A tryptophan, flanked in the sequence by tyrosines and a methionine, marks the site considered here on a DUF192 domain-containing protein from a Bryobacterales bacterium. Its partner is a helical minibinder of 82 residues. None of these binders has been made or assayed, and all structures and effects on binding are computed.

Target: MRRLALWVAVLTLGLAACGGPGTAMKPEEYYTIPLRFPNGKTIRVEQLSDPRDIQRGMMFREEMREDRGMLFYHGKPGYYSYWMYQVRIPLDIIWLDSRKRIVQVVHGAPPCSGPQEKCPVYGGGYEAQYVLEVRAGTARANGLRPGVQLEF

Starting binder: DEDLEEVQELMEENAEIYLRFLESGGEGSEDHFQEFQKKYNRMERIIEASGGSLDLDDEDREFMEAVKEMKRRMQLAFARNA

Here is the predicted structure of the unmutated complex.
């Protein structure tokens, strides 16, 4: 409830008073929430639930901080495939079920500049509802493996 | 035996879904892909659980390779940027 109200309020206030921190992105695209690993570490994740934001993902970004991530919301359980087309840094890709438990991890997915049809596709082997992307190596460093519960 | 028949049926069902995808000009709804992927995943789990004991003949193996390619083509149509 409060998080949904905050999103609506941020969109409204951002449009009216916005000086936006990013050059190419709206202020709401930089809104982050905490995500906690079982070892107690907390990172800040950008939330993507709008289909247009999900389509773009990490494309063309030059870096991701070790304490940051990208969290994709899919709205319903399903089989969701991802690729690294035009993603410029290696990533760990983590699929979560509706209870926010890890069902699949792809470690260190490499960049793919194209052509698009030659880029490997990851995921889709397990039903998921959320996908978390973090800097490559984060999953191993923090014990993120199938069965682990995340909090956000 | 029942596992072999289920695998063969799942392959046929996946091929039928893929044909509908082609008839739409590759613009089939993501719901068709979700159904395809669910059946494909079920098939893989049956094969894995069998430990190689399923009596797949050469025709079944060729059909399975075709279904794998169908999956890849549909994944390309519905994949999202990481």
């Amino acid at each position: 409830m409060r998080r949904l109200a905050l999103w609506v309020a941020v969109l409204t206030l951002g449009l009216a008073a916005c000086g936006g921190p990013g050059t190419a992105m709206k202020p709401e695209e930089y809104y982050t929430i905490p995500l906690r690993f079982p070892n107690g570490k907390t990172i800040r994740v950008e939330q993507l639930s709008d289909p247009r934001d999900i389509q773009r993902g990490m494309m063309f970004r030059e870096e991701m901080r070790e304490d940051r991530g990208m969290l994709f919301y899919h709205g319903k359980p399903g089989y969701y495939s991802y690729w690294m087309y035009q993603v410029r840094i290696p990533l760990d890709i983590i699929w979560l079920d509706s209870r926010k438990r890890i069902v699949q991890v792809v470690h260190g997915a490499p960049p793919c500049s194209g052509p698009q049809e030659k880029c490997p596709v990851y995921g889709g082997g397990y039903e998921a509802q959320y996908v978390l992307e973090v800097r490559a190596g984060t999953a191993r460093a923090n014990g993120l493996r199938p069965g682990v519960q995340l909090e956000f | 035996d029942e596992d072999l028949e289920e695998v063969q049926e799942l392959m046929e069902e996946n091929a039928e879904i893929y044909l509908r995808f082609l008839e739409s000009g590759g613009e089939g709804s993501e719901d068709h892909f979700q159904e395809f992927q669910k059946k494909y995943n079920r098939m893989e789990r049956i094969i894995e659980a069998s430990g190689g004991s399923l009596d797949l003949d050469d025709e079944d193996r060729e059909f399975m390779e075709a279904v794998k390619e169908m999956k890849r083509r549909m994944q390309l149509a519905f994949a999202r940027n990481a």

That tryptophan is the target's Trp83, and the end of the binder's third helix and its tail lie against it. The binder's second helix runs past target Lys76, Tyr79 and a glycine-rich loop. Each variant alters the binder's best design so far and is compared with it.

The first variant changes aspartate 31 to glutamine and asparagine 41 to histidine, and is predicted to bind more weakly. Asp31 forms a salt bridge with target Lys76, which a neutral amide cannot keep. Asn41 hydrogen-bonds to the backbone of target Gly124 and Gly125, where a ring may fit poorly. The variant has no reliable pose, so both explanations are inferences.

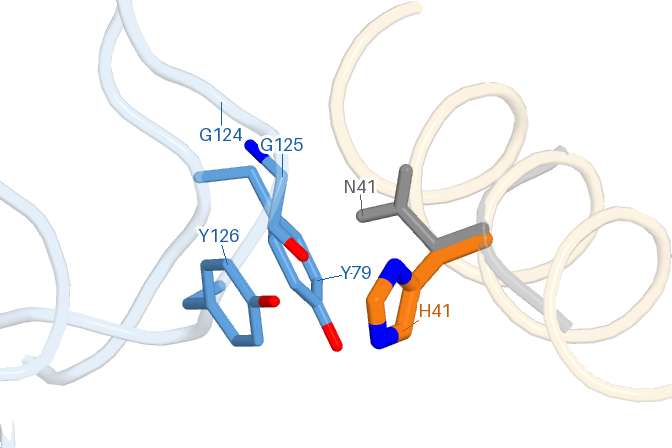
Asparagine 41 to histidine, overlaid on the earlier pose near target Tyr79, Gly124 and Gly125, with the old side chain gray, the new one orange and target residues blue. Here and below, any dashes link polar atoms that lie close in one sampled model; the text goes by what most predictions agree on, which may be fewer bonds.

Changing glutamine 37 to arginine and lysine 38 to leucine ranks far lower. Both original residues rest on target Tyr79, and Gln37 also hydrogen-bonds to the backbone of target Gly124. A longer, charged group at 37 and a branched one at 38 may disturb this fit, although the model cannot place the variant with confidence.

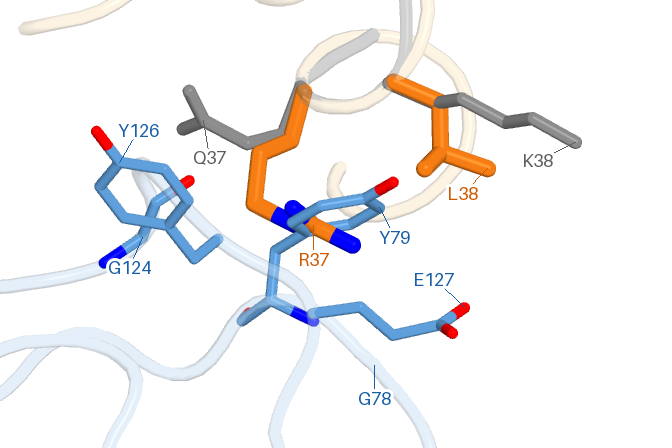
Glutamine 37 to arginine and lysine 38 to leucine, overlaid on the earlier pose near target Tyr79 and Gly124.

With leucine 76 changed to aspartate and alanine 82 to methionine, predicted affinity decreases sharply. Leu76 lies against target Trp83 and Glu117, so aspartate would remove a hydrophobic contact and bring like charges together. Ala82 makes backbone hydrogen bonds with target Met58 and Trp83, which a bulkier residue might strain. No dependable pose emerges to test either idea.

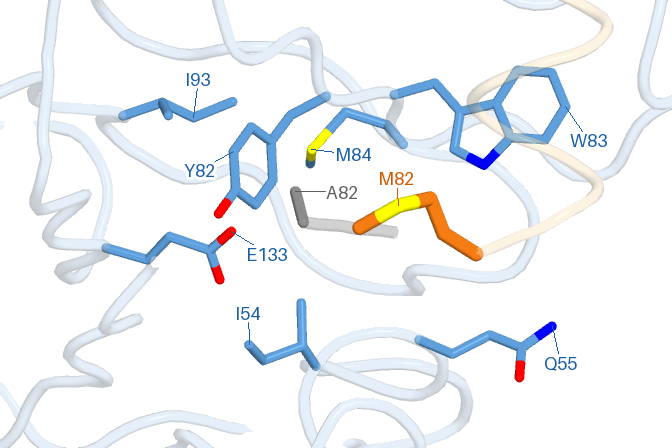
Alanine 82 to methionine, overlaid on the earlier pose near target Tyr82, Trp83 and Met84.

A variant with aspartate 57 changed to serine and arginine 80 to valine is predicted to bind more tightly. Position 57 has no stable contact with the target in either form. Arg80 reaches across target Ile54, His74, Tyr80 and Tyr82, whereas Val80 sits against Ile54, Phe72 and Tyr82, keeping the backbone hydrogen bonds to target Ser81 and Trp83. A compact hydrophobic residue that favors an extended backbone plausibly suits this spot, though its effect is not isolated. Both changes are carried forward.

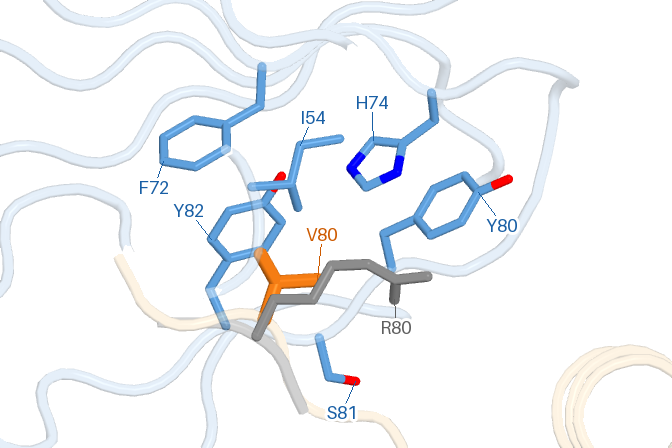
Arginine 80 to valine, among target Ile54, Phe72, His74 and Tyr82.

Changing glutamine 34 to aspartate and lysine 38 to glutamate is expected to hurt badly. Gln34 rests on target Gly78 and Tyr79 and hydrogen-bonds to the Tyr79 backbone, while Lys38 lies against the same tyrosine. Aspartate is shorter than glutamine and lacks its hydrogen-bond donor, and glutamate reverses the charge at 38. Either could matter, but the variant's pose is uncertain.

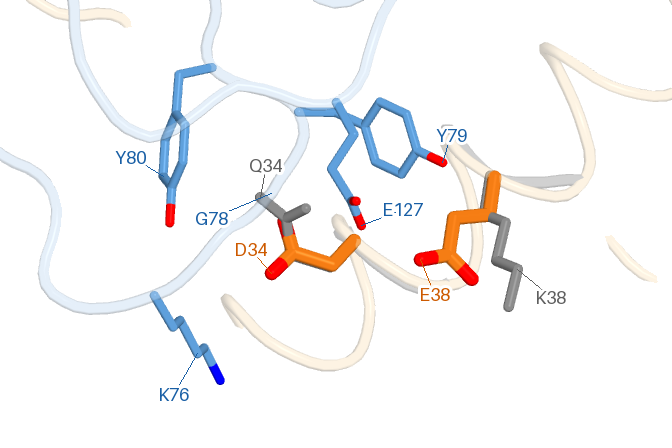
Glutamine 34 to aspartate and lysine 38 to glutamate, overlaid on the earlier pose near target Gly78 and Tyr79.

The variant that changes glutamine 34 and glutamine 37 to glutamate ranks far lower. Glutamate has nearly the shape of glutamine, but it is charged and its side chain normally cannot donate a hydrogen bond. The original amides bond to the backbone of target Tyr79 and Gly124, so the result suggests that shape alone is insufficient here. Again, no pose is trustworthy.

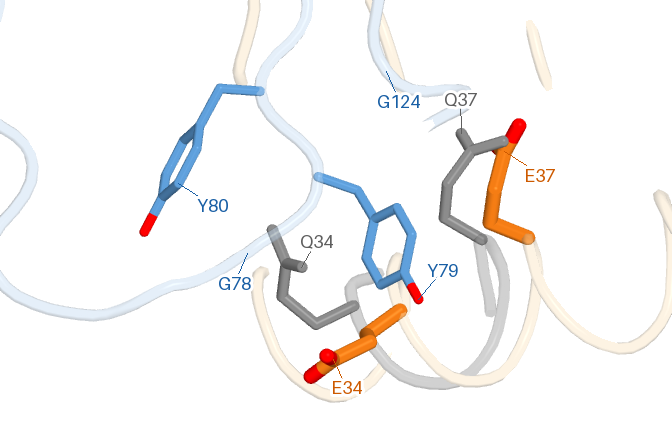
Glutamine 34 and glutamine 37 to glutamate, near target Gly78, Tyr79 and Gly124.

When asparagine 41 is changed to alanine, leucine 56 to phenylalanine and glutamine 75 to aspartate, predicted affinity increases. Ala41 gives up the hydrogen bonds to the target's glycines and nestles against Tyr79 and Gly125. Asp75 retains the hydrogen bond to target Ser81 and the contact with Val121, and position 56 stays clear of the target. Binder Gln37 and Ala79 gain contacts with target Ser81, while binder Arg72 loses a hydrogen bond to the backbone of target Glu117. A small residue at 41 may let the helix settle closer, but the credit belongs to all three changes together, and all are kept.

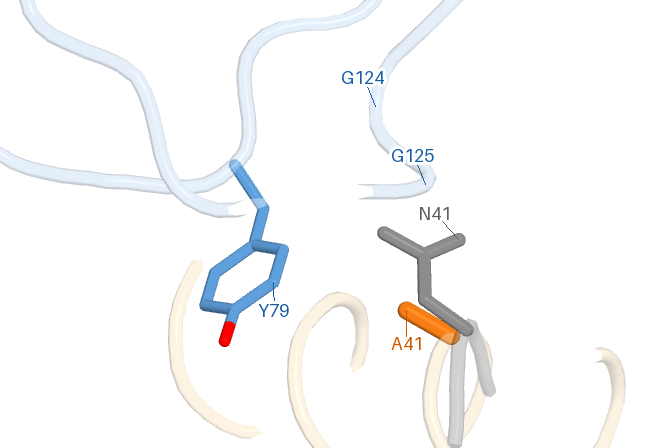
Asparagine 41 to alanine, with the old binder overlaid on the new pose near target Tyr79, Gly124 and Gly125.

Changing lysine 38 to tyrosine and alanine 41 to leucine gives a design predicted to bind much more weakly. Both new residues still touch target Tyr79, and Leu41 still touches Gly125, but binder Gln37 and Ala79 lose their contacts with target Ser81. The added bulk may push the binder out of its seat, even though the local contacts look unchanged.

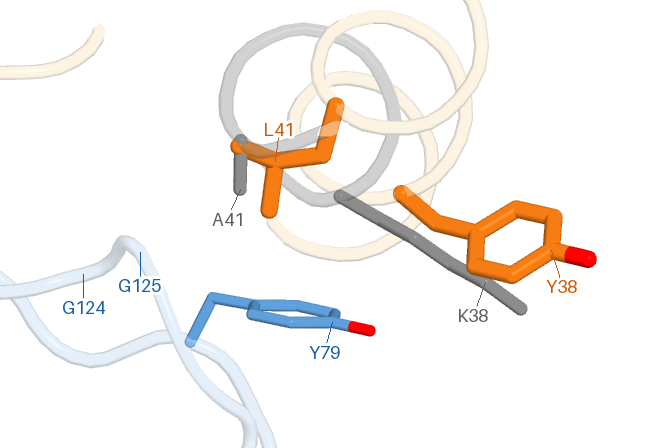
Lysine 38 to tyrosine and alanine 41 to leucine, beside target Tyr79, Gly124 and Gly125.

The combination of glutamate 16 to arginine, leucine 76 to phenylalanine and valine 80 to isoleucine ranks lower. Position 16 makes no lasting contact, and Phe76 meets the same target residues as leucine: Trp83, Gln116 and Glu117. Ile80 trades target Phe72 for Tyr80. Binder Ala82 gains a contact with target Tyr82, but Ala41 leaves target Gly125 and Ala79 leaves target Ser81. The larger side chains seem to shift the fit without improving it.

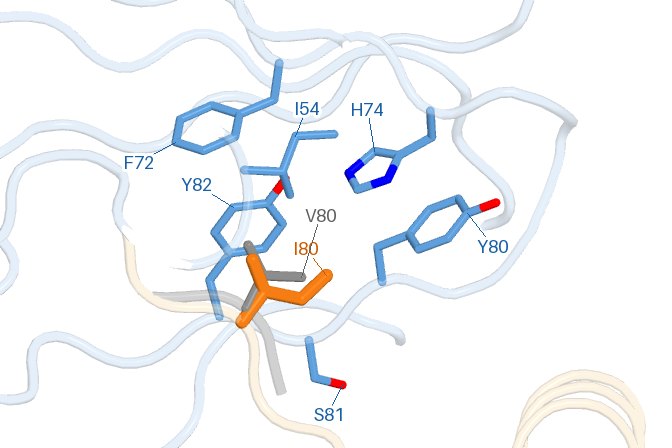
Valine 80 to isoleucine, near target Phe72, Tyr80 and Tyr82.

Changing arginine 73 to leucine and leucine 76 to tryptophan is expected to hurt. Neither residue at 73 engages the target steadily. Trp76 keeps leucine's partners and adds a hydrogen bond to the backbone of target Gln116, and binder Ala79 moves from target Ser81 to Val121. Farther away, binder Asp31 loses its salt bridge and Ala41 its contact with target Gly125. A local gain may thus come at the expense of the other helix.

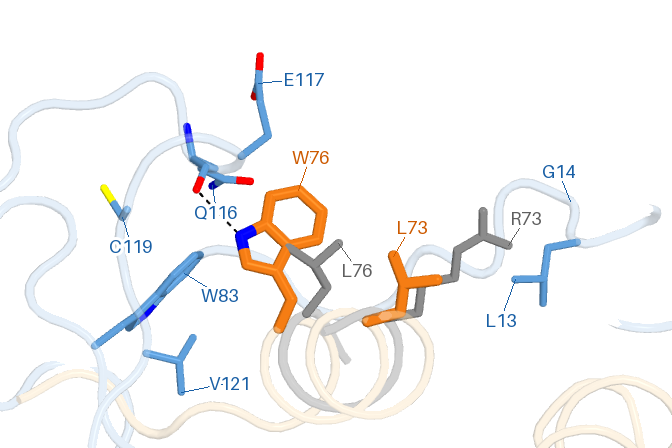
Leucine 76 to tryptophan and arginine 73 to leucine, with target Trp83, Gln116 and Glu117.

With leucine 76 changed to glycine and valine 80 to glutamine, the binder is predicted to bind more weakly. Gly76 only grazes target Trp83, and glycine also tends to destabilize a helix. Gln80 keeps valine's contacts and adds a hydrogen bond to the backbone of target Ile54, while binder Asn81 swaps a bond to the backbone of target Tyr85 for one to Gln55. The lost hydrophobic cover on Trp83 is a plausible cause, but the two changes cannot be separated.

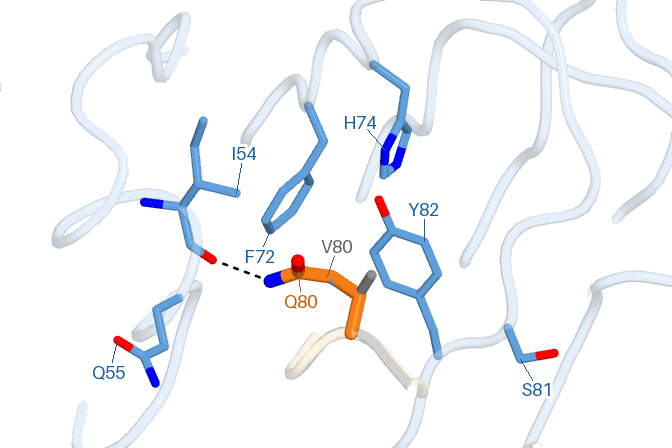
Valine 80 to glutamine, near target Ile54, Gln55, Phe72 and Tyr82.

Predicted affinity decreases greatly on changing glutamate 16 to arginine, aspartate 31 to tyrosine and alanine 79 to lysine. Position 16 remains out of contact. Tyr31 forfeits the salt bridge to target Lys76 and finds no replacement, and Lys79 touches target Trp83 but no longer Ser81. Binder Asn81 shifts from target Tyr85 to Gln55, and binder Ala41 and Leu76 lose target Gly125 and Glu117, respectively. Both parts of the interface appear to loosen.

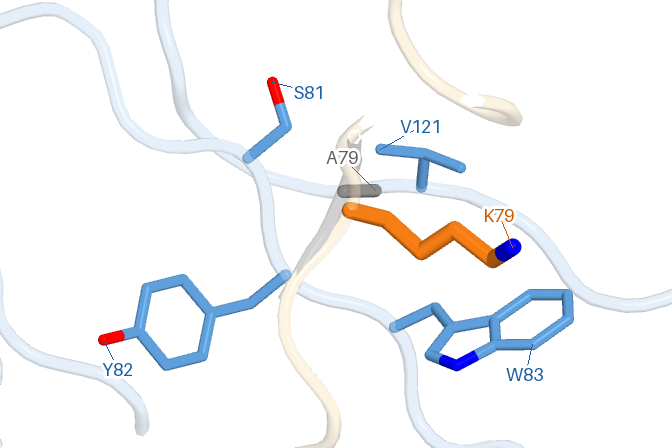
Alanine 79 to lysine, near target Ser81, Trp83 and Val121.

A variant changing glutamate 12 to glutamine, alanine 79 to glutamine and valine 80 to alanine ranks much lower. Position 12 has no steady partner, but the pose shifts. Gln79 leaves target Ser81 and Trp83 for Gln55, and Ala80 loses target Phe72 and moves toward Trp83 and Val121. Binder Asn81 abandons target Met59, Trp83 and Tyr85 and takes over backbone bonding with Ser81. The tail seems to slip out of register, perhaps because a small residue followed by a larger hydrophobic one normally holds it in place.

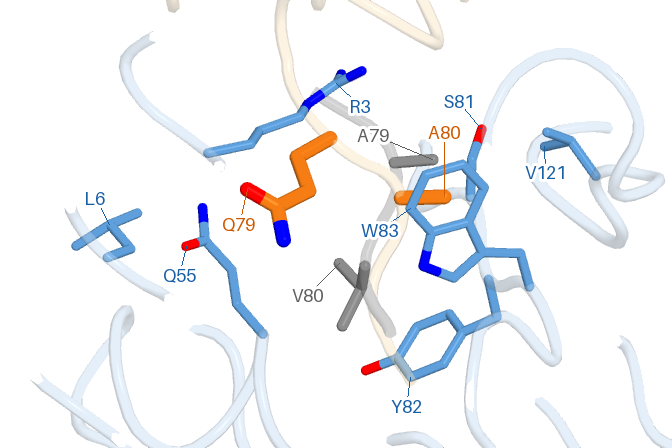
Alanine 79 to glutamine and valine 80 to alanine, with target Gln55, Ser81, Tyr82 and Trp83.

Changing glutamate 12 to aspartate and valine 80 back to arginine is predicted to weaken binding. Position 12 again contributes no stable contact. Arg80 keeps the backbone hydrogen bonds and the contact with target Tyr82, but exchanges Phe72 for His74 and Tyr80. Valine has now ranked above arginine in two different backgrounds, which strengthens the inference that a compact hydrophobic group suits this pocket.

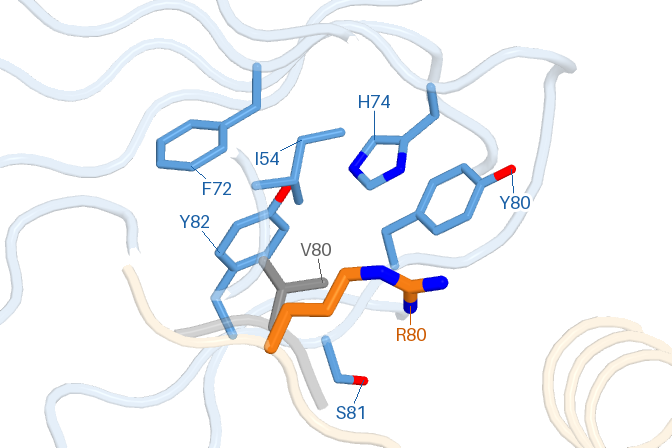
Valine 80 to arginine, among target Phe72, His74, Tyr80 and Tyr82.

The variant with phenylalanine 33 changed to tyrosine and alanine 77 to arginine ranks higher. Either ring at 33 just brushes target Tyr79 and Ser81, position 77 has no regular contact, and binder Asp75 loses its hydrogen bond to target Ser81. The contacts do not explain the improvement. Both changes join the best design so far.

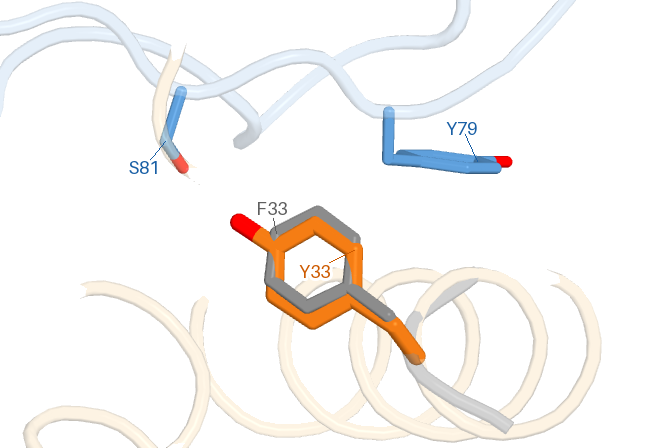
Phenylalanine 33 to tyrosine, near target Tyr79 and Ser81.

Changing aspartate 31 to tryptophan, glutamine 34 to arginine and alanine 41 to leucine is expected to hurt severely. Together these remove the charge that pairs with target Lys76, replace the amide that bonds to the Tyr79 backbone with a cation, and add bulk against Gly125. The model finds no convincing pose, and the share of each change is unknown.

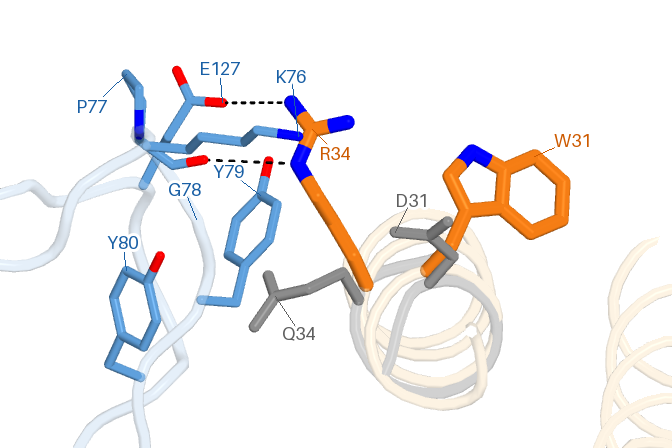
Glutamine 34 to arginine and aspartate 31 to tryptophan, overlaid on the earlier pose near target Lys76, Gly78 and Tyr79.

With tyrosine 33 changed to methionine, glutamine 34 to leucine and lysine 71 to alanine, the design is predicted to bind far more weakly. Positions 33 and 71 make only glancing contacts to begin with. Leu34 cannot hydrogen-bond through its side chain, and moves from target Gly78 and Tyr79 to Lys76 and Tyr80. Binder Gln37 loses both target Tyr79 and Ser81, although Asp75 regains its bond to that serine. The amide at 34 probably helps to position the whole helix.

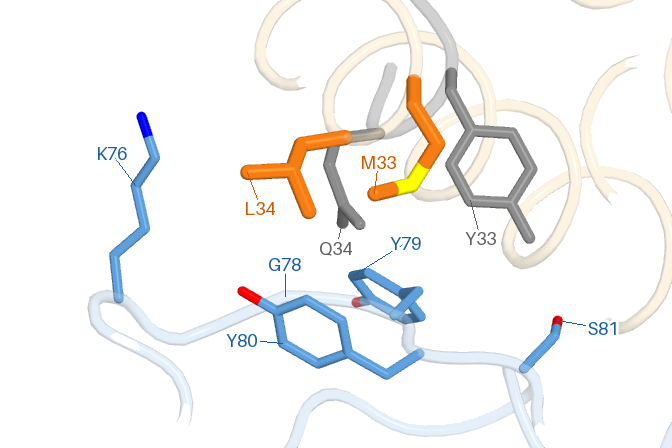
Glutamine 34 to leucine and tyrosine 33 to methionine, near target Lys76, Tyr79 and Tyr80.

Changing glutamate 2 to proline and tyrosine 40 to phenylalanine leaves predicted affinity about the same. Neither position holds a contact with the target before or after, and the only difference is that binder Arg45 comes to rest on target Tyr126. These changes are not kept.

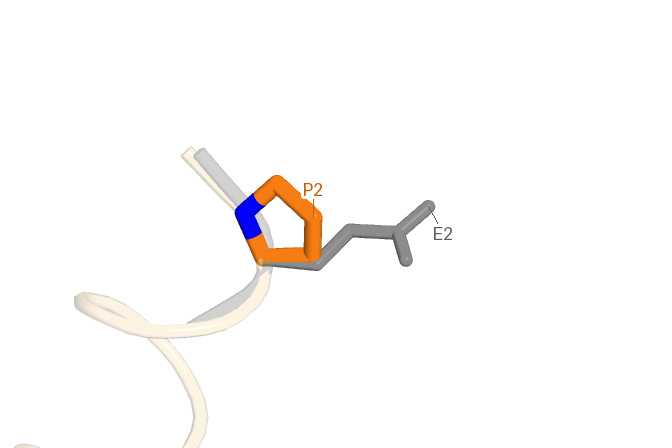
Glutamate 2 to proline, with the old binder overlaid on the new pose and no target residue near enough to show.

The best design overall carries Tyr33, Ala41, Phe56, Ser57, Asp75, Arg77 and Val80. It ranks far higher than the starting binder, and its interface is predicted with confidence.

Final binder: DEDLEEVQELMEENAEIYLRFLESGGEGSEDHYQEFQKKYARMERIIEASGGSLDFSDEDREFMEAVKEMKRRMDLRFAVNA

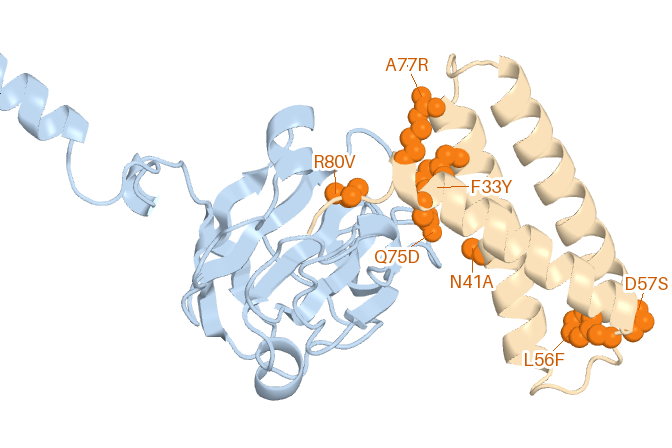
The final complex, with the target pale blue, the binder pale orange and the side chains that differ from the start as orange spheres.

The predictions favor a binder that holds two patches at once. On its second helix, they favor aspartate at 31 for target Lys76, neutral glutamines at 34 and 37 to hydrogen-bond with the target's Tyr79 backbone and Ser81, lysine at 38 against Tyr79, and a small alanine at 41 against Tyr79 and Gly125. Binder Arg45 adds a hydrogen bond to that glycine's backbone. Around target Trp83, they favor a medium-sized hydrophobic leucine at binder position 76, alanine at 79, and valine at 80 to fit against target Ile54, Phe72 and Tyr82. The backbone of binder Val80 and Ala82 bonds to target Met58, Ser81 and Trp83, while binder Asn81, which is never varied, bonds to target Trp83 and Tyr85.

Because the changes come in groups, these preferences remain inferences. They argue against removing the charge at binder position 31, putting charges at 34 or 37, adding bulk at 41 or 79, and making 76 or 80 either larger or very small. An extra hydrogen bond in one place is not expected to help if the rest of the binder must move to allow it.